Side-chain changes in a minibinder for a MobA-like protein

The target, a MobA-like NTP transferase domain-containing protein from Leadbetterella byssophila: MNTGAVILAGGESKRMGKIKALLPVNEIPIIRYLGDRLIETDLHPIVIVLGAHRKQIAPALEGMPIGVIDNPDWQNGLGTSLRMGLVGSYMITKGIDALIFMAVDMPEVSVDHLESLKKAAESEVEVVFTKGTDFPFIVKSSAFLQILDLNHDQAIESLKKLPHLEIDFGGMLDLNHYDDYLNYEWKP

The starting binder, a helical design of 66 residues: MTIEEFIDKIKKLFLKYLENPDDEYLIHKIREEFKELIEEYEPQFDSDDLEVRIIRSLFDYIFRNQ

Structure prediction before any mutation:
């Protein structure tokens, strides 16, 4: 099953006052740290969707073998960014069987977590979510048309109306809390 | 033209668009070619086809400020 990855980095960080994607990890921005980890997987294509902070984030991605697409409609809800992630992925390659959507807010998604999503997606469901959190999740190509119709803040709830599973996978870092970032022990 | 050939032409234009964000003359010519391809060939395809819907979304992106 050919599986692509979409990193959602289009939102605005109102709680922390800092652009989360640019917080340093080992002297590089978190968005590059996440991208470097995904390049080592068999996921293809890899696309980053920008929005609110595109001018600040895009330079940090220069030279990466990763598709970068801007979503100027980011203010109208998460669904607009999911749609642009699908569009960008399709323009890079044909024959995408599934897309994993992940948020820059949770950069420590493990390879084991991604493989668990892919394995659960081998069933008859269209979407596999991670229990207890909105991201990451995987959408099979049979549901891509539903992604194209997502234009509102209720994107995740709309996807949950499709045949789906939830998998358990704990221990993920959430950068909505600045103290968690400062105390976290980053891995290579 | 088959839908596959249409998609391939659109992909090539879009990649060129992404690679040349500051070349206003080239971007203008790319937009003209997008419009010509879509007007000539899109009516021949099923408007509910996933690939046609993706191309429509891409067109809206390319022309977002026009």

The site centred on a target helix carrying Met84, Val87, Tyr90 and Met91. To one side lay the target's Ile69, Asp70 and Pro72, and to the other its Phe144, Leu145, Leu148 and Asp149. The binder faced this surface with its first and third helices. Every structure and outcome here was computed, and none was measured. Each variant was made from the best design so far, called the template.

1. The first variant changed leucine 18 to glutamate, leucine 50 to histidine and arginine 53 to lysine. Leu18, in the first helix, had grazed the target's Val68. In the third helix, Leu50 had rested on the target's Phe144 and Leu145, and Arg53 had touched its Leu145 and formed a salt bridge with its Asp149. This binder was predicted to engage the target far less tightly than the template. No reliable pose emerged. Polar groups may have been unwelcome on these greasy surfaces, but no single change could be blamed.

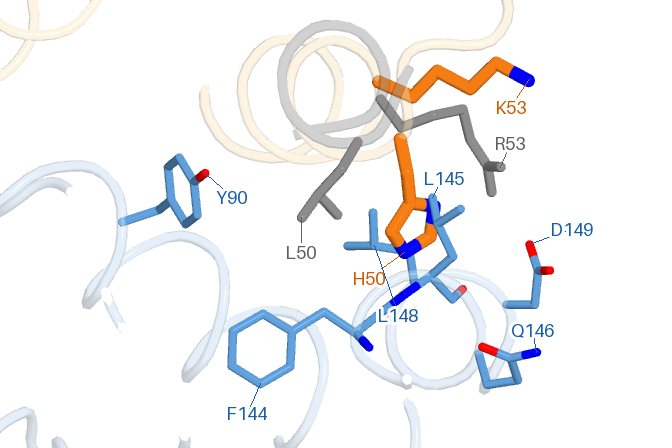
Leucine 50 to histidine and arginine 53 to lysine, laid onto the template's pose near the target's Phe144, Leu145 and Asp149, with old side chains gray, new ones orange and target residues blue. The close-ups each come from a single predicted structure, whose polar contacts are dashed; some don't hold up in repeat predictions, and the text doesn't count them.

2. Leucine 58, which lay against the target's Val87 and Met91 from the third helix, was changed to alanine. Relative to the template, predicted binding improved. Ala58 kept the Met91 contact, while the binder's Ile54 reached the target's Leu86, and its Lys11 and Tyr61 gained hydrogen bonds to the target backbone at Thr93 and Asp70 respectively. The smaller side chain probably let the helices settle closer. This variant became the template.

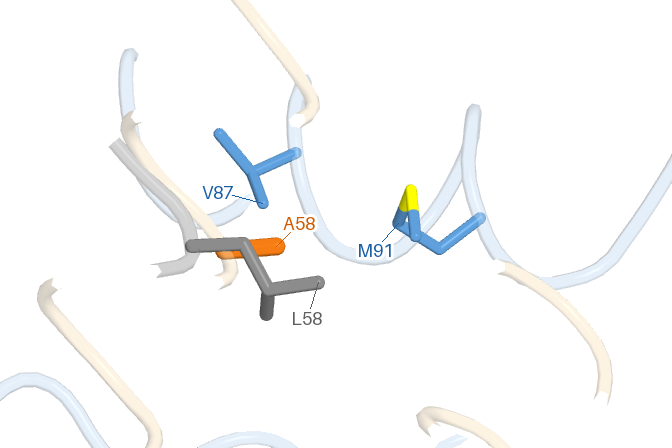
Leucine 58 to alanine, beside the target's Val87 and Met91.

3. In the first helix, lysine 11 was changed to aspartate and phenylalanine 14 to arginine. Lys11 had touched the target's Tyr90 and Met91 and hydrogen-bonded to its backbone at Tyr90 and Thr93. Phe14 had covered the target's Ile69 and Met91. Modelled in complex, the variant appeared to be a weaker binder. The pose shifted, with Asp11 against the target's Lys94, Arg14 bonded to the backbone of Met91, and the binder's Glu51 parted from Tyr90. Aspartate cannot donate hydrogen bonds as lysine does, and arginine brought charge to a nonpolar patch, so either could have contributed.

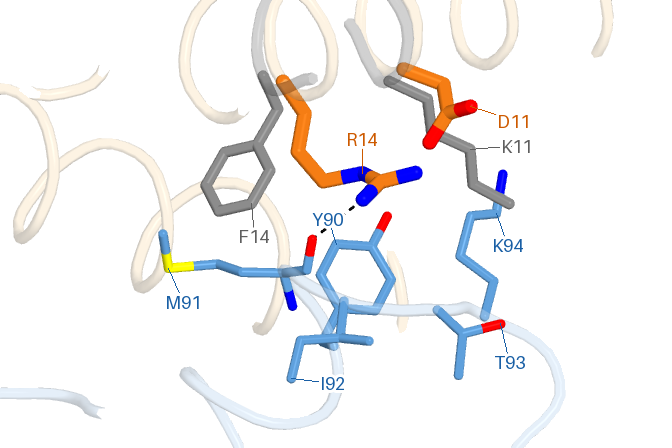
Lysine 11 to aspartate and phenylalanine 14 to arginine near target residues Tyr90 to Lys94, with the old binder laid onto the new pose.

4. Arginine 53 was changed to leucine. In this template it had leaned on the target's Leu148 and paired with its Asp149. There was reason to expect weaker binding. Leu53 only brushed the target's Leu145 and Leu148, and the binder's Ile54 lost touch with Leu86. The position seemed to need arginine's reach and positive charge.

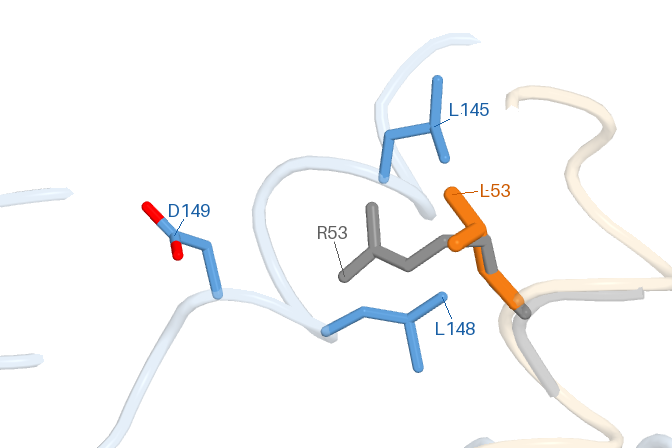
Arginine 53 to leucine, near the target's Leu145, Leu148 and Asp149.

5. Phenylalanine 14, seated on the target's Ile69 and Met91, was changed to asparagine. Predicted engagement of the target waned sharply, and the binder found no convincing placement. A small polar amide was presumably a poor substitute for a broad ring on that hydrophobic surface.

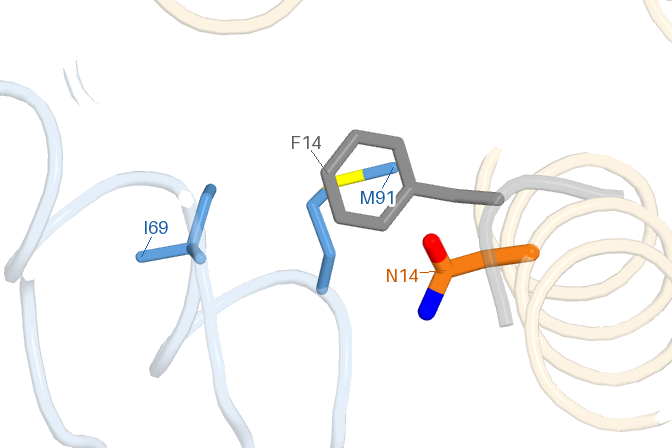
Phenylalanine 14 to asparagine, laid onto the template's pose beside the target's Ile69 and Met91.

6. Phenylalanine 14 was changed to methionine and leucine 50 to tyrosine, altering the residues over the target's Ile69 and Met91 and over its Phe144 and Leu145, respectively. Per the model, binding moved far downward, with no trustworthy pose. Methionine lacks a flat ring and tyrosine may have been too bulky, though their effects could not be separated.

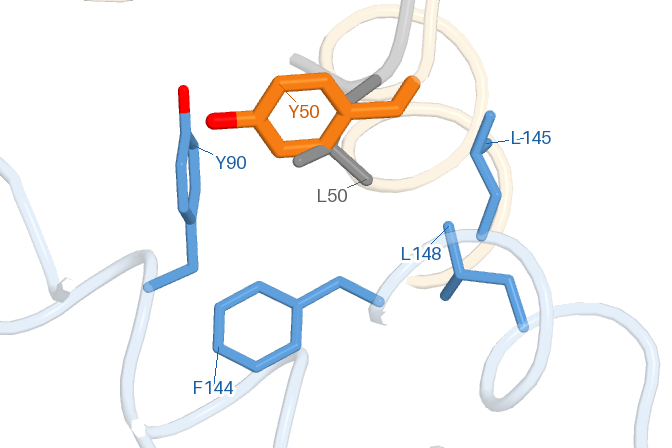
Leucine 50 to tyrosine, near the target's Tyr90, Phe144, Leu145 and Leu148.

7. Tyrosine 61 was changed to arginine. From the third helix, the tyrosine had nestled among the target's Ile69, Asp70, Pro72 and Met84, hydrogen-bonding to the Asp70 backbone. The binder bearing arginine was predicted to hold the target far less tightly, and its position was left uncertain. Despite the nearby acid, this spot apparently called for a ring that could pack and form a hydrogen bond at once.

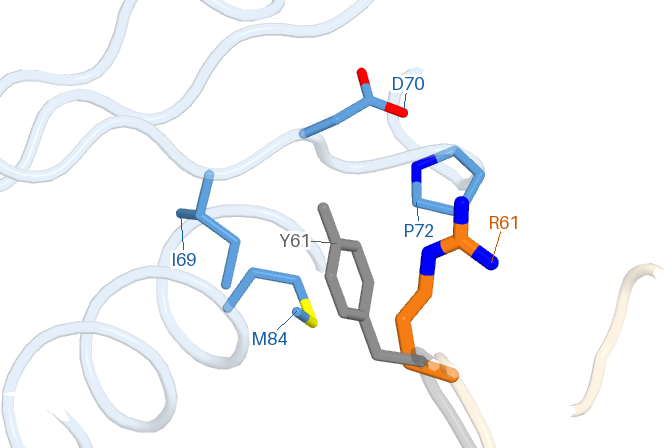
Tyrosine 61 to arginine, laid onto the template's pose among the target's Ile69, Asp70, Pro72 and Met84.

8. Glutamate 51, a third-helix residue that touched and hydrogen-bonded to the target's Tyr90, was changed to phenylalanine. Relative to the template, the variant was predicted to bind much worse. Phe51 still met Tyr90 but could not hydrogen-bond, and the binder's Lys11 lost its packing on Tyr90 and its bond to Thr93. The bulky ring may have disturbed the fit around the target's tyrosine.

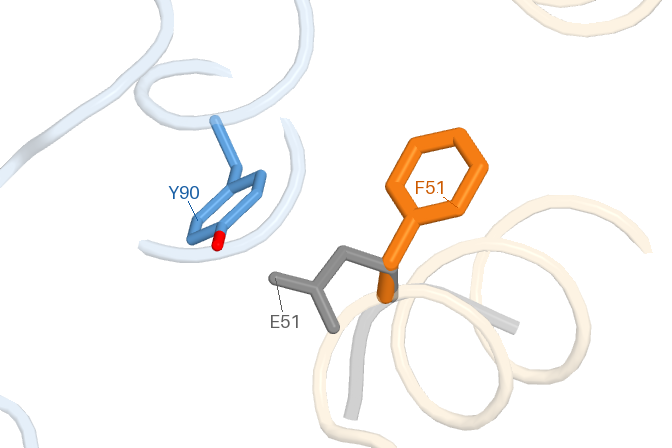
Glutamate 51 to phenylalanine, beside the target's Tyr90.

9. Phenylalanine 14 was changed to leucine, again over the target's Ile69 and Met91. In the model this looked like a far weaker binder, with no dependable pose. Since leucine and asparagine each fared poorly alone, greasiness was evidently not enough, and the ring's size and shape probably mattered.

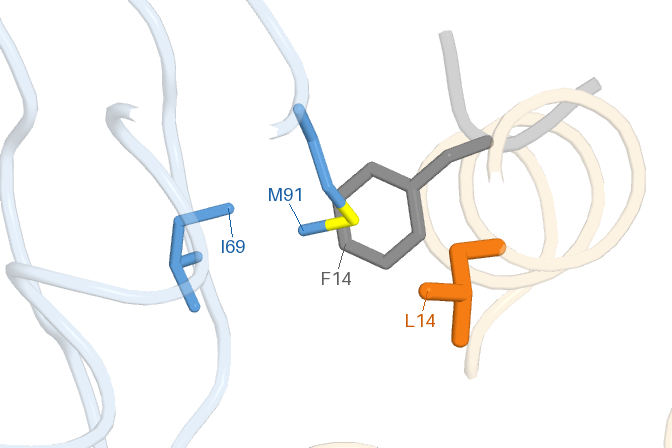
Phenylalanine 14 to leucine, beside the target's Ile69 and Met91.

10. Lysine 11 was changed to glutamine and isoleucine 54 to methionine. Lys11 had bonded to the target backbone at Tyr90 and Thr93, while Ile54, in the third helix, had sat among the target's Leu86, Val87, Tyr90 and Leu148. There was reason to expect much stronger binding. Gln11 kept the Tyr90 backbone bond, and Met54 kept isoleucine's partners while also reaching Phe144. The binder's Ile7, Ile10 and Phe14 gained contacts with the target's Tyr90, Met91 and Gly88 respectively, although Glu51 lost its bond to Tyr90 and Tyr61 left Pro72. Flexible methionine may have filled the hollow better, but the two changes shared the credit. Both entered the template.

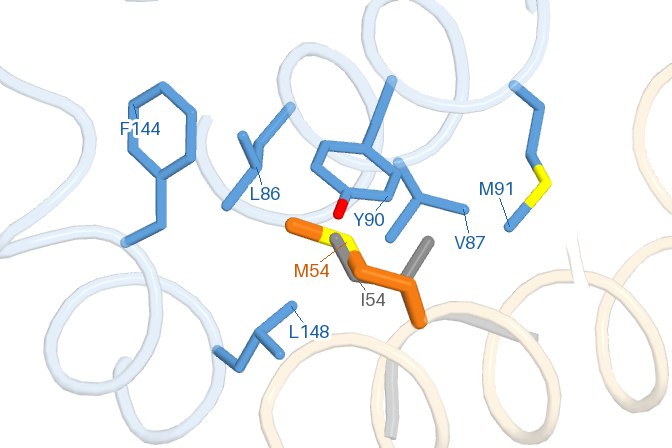
Isoleucine 54 to methionine, among the target's Leu86, Val87, Tyr90, Phe144 and Leu148.

11. Glutamine 11, which touched the target's Met91 and bonded to the Tyr90 backbone, was changed to tryptophan. Computed engagement fell steeply. Trp11 spread across the target's Val87, Tyr90, Met91 and Lys94, but the backbone bond vanished. So did the salt bridge from the binder's Asp8 to Lys94 and the packing of its Ile7 and Ile10. New contacts formed elsewhere, yet the large ring seemed to have unseated the first helix.

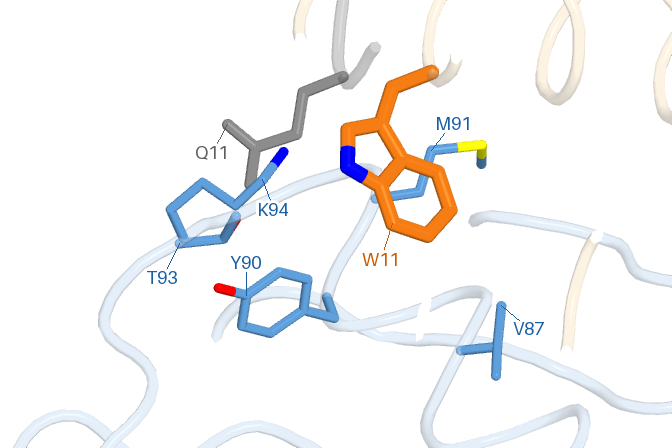
Glutamine 11 to tryptophan, near the target's Val87, Tyr90, Met91 and Lys94.

12. Leucine 15, in the first helix and only skimming the target's Ile92, was changed to isoleucine. Per the model, binding moved neither up nor down to any clear degree. Ile15 sat more fully against Ile92, but that contact apparently added little, and the template was retained.

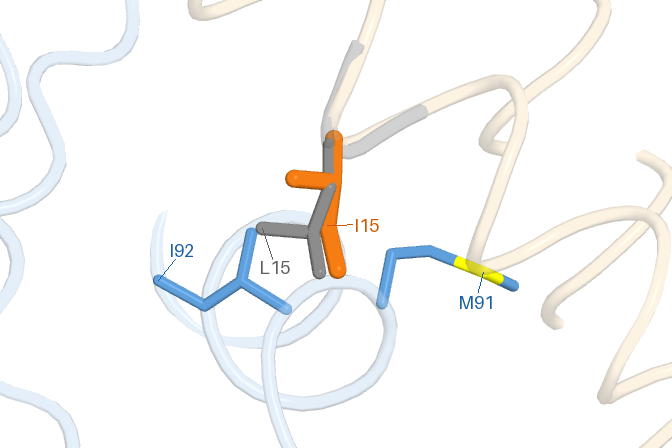
Leucine 15 to isoleucine, near the target's Met91 and Ile92.

13. Isoleucine 7 was changed to leucine, leucine 15 to isoleucine and glutamate 51 to aspartate. Ile7 had rested on the target's Tyr90 from the first helix, while Leu15 and Glu51 had only grazed its Ile92 and Tyr90 respectively. This binder was predicted to engage the target more tightly than the template. Leu7 touched both Tyr90 and Met91, Ile15 packed against Ile92, and the shorter Asp51 restored a hydrogen bond to Tyr90, though the binder's Ile10 left Met91. Because Ile15 alone had made little difference, the gain more likely came from Leu7, Asp51 or the combination. All three were carried forward.

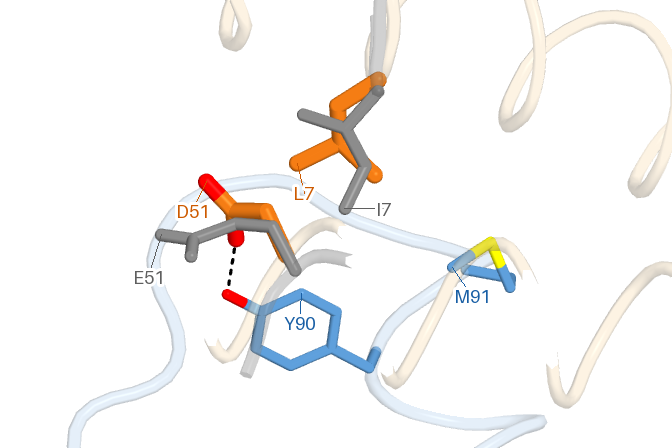
Isoleucine 7 to leucine and glutamate 51 to aspartate, beside the target's Tyr90 and Met91.

14. Proline 43 was changed to lysine, isoleucine 55 to valine and asparagine 65 to methionine. Pro43, in the second helix, and Asn65, in the tail, had made no lasting contact with the target, and Ile55, in the third helix, had just brushed its Met91. Relative to the template, predicted binding was far worse. The new residues were no more involved than the old, so the contacts did not explain the drop.

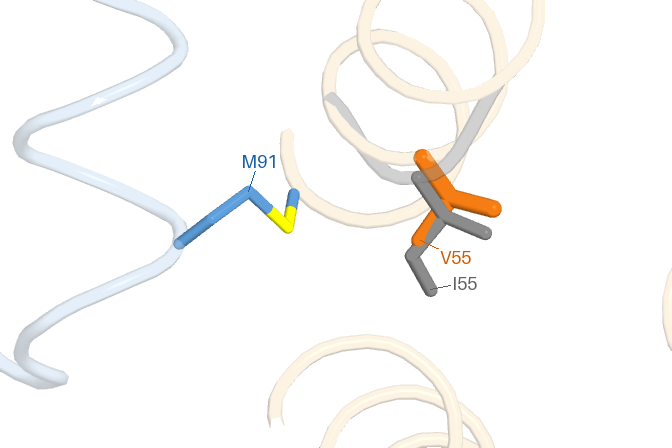
Isoleucine 55 to valine, near the target's Met91.

15. Tyrosine 25 was changed to glutamate, valine 52 to leucine and arginine 64 to lysine. Tyr25 and Val52, in the second and third helices, had no persistent target contacts. Arg64, in the tail, had touched the target's Pro72 and formed a salt bridge with its Asp70. The modelled complex suggested a weaker binder. Lys64 stayed on Pro72 but paired with the target's Asp73 instead, and the binder's Leu7 lost Tyr90. The switched salt bridge may have mattered, as may indirect effects of the other two changes.

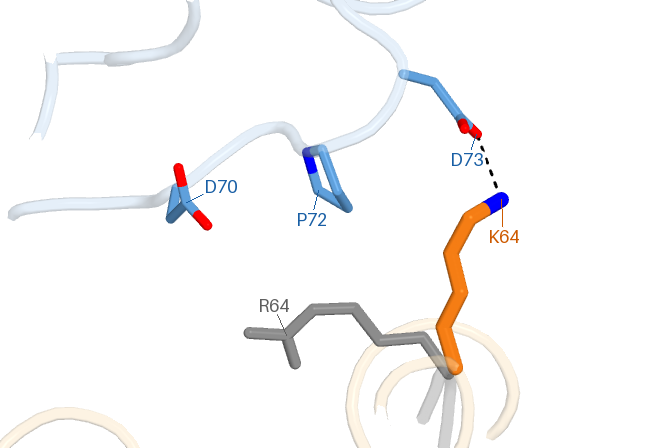
Arginine 64 to lysine, near the target's Asp70, Pro72 and Asp73.

The best design overall was variant 13, which had a confidently modelled interface and was predicted to bind far better than the start. It carried Leu7, Gln11, Ile15, Asp51, Met54 and Ala58: MTIEEFLDKIQKLFIKYLENPDDEYLIHKIREEFKELIEEYEPQFDSDDLDVRMIRSAFDYIFRNQ

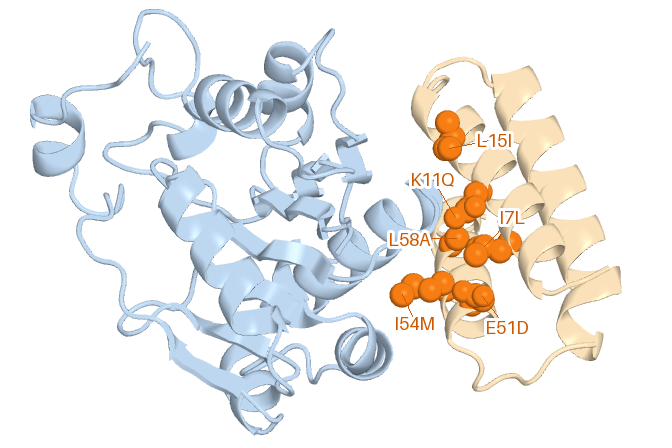
The whole final complex, with the target pale blue, the binder pale orange and the side chains that differ from the start as orange spheres.

For this target, the predictions favored a close hydrophobic fit around its Val87, Tyr90 and Met91, with a small residue at binder position 58. They favored aromatic rings at Phe14, over the target's Ile69 and Met91, and at Tyr61, against its Ile69, Met84 and Asp70 backbone. Arginine suited position 53, opposite the target's Asp149. With support only from combined changes, they also favored methionine at 54 and leucine at 50 near the target's Phe144, leucine at 7, a slim hydrogen-bond donor such as glutamine at 11, a short acid at 51 for the target's Tyr90, and arginine at 64 for its Asp70.

The predictions argued against giving up the rings at binder positions 14 and 61, adding bulky ones at 11 or 51, or trading the charge at 53 for leucine. Extra contacts did not always improve predicted binding, and even changes with little or no contact with the target could lower it.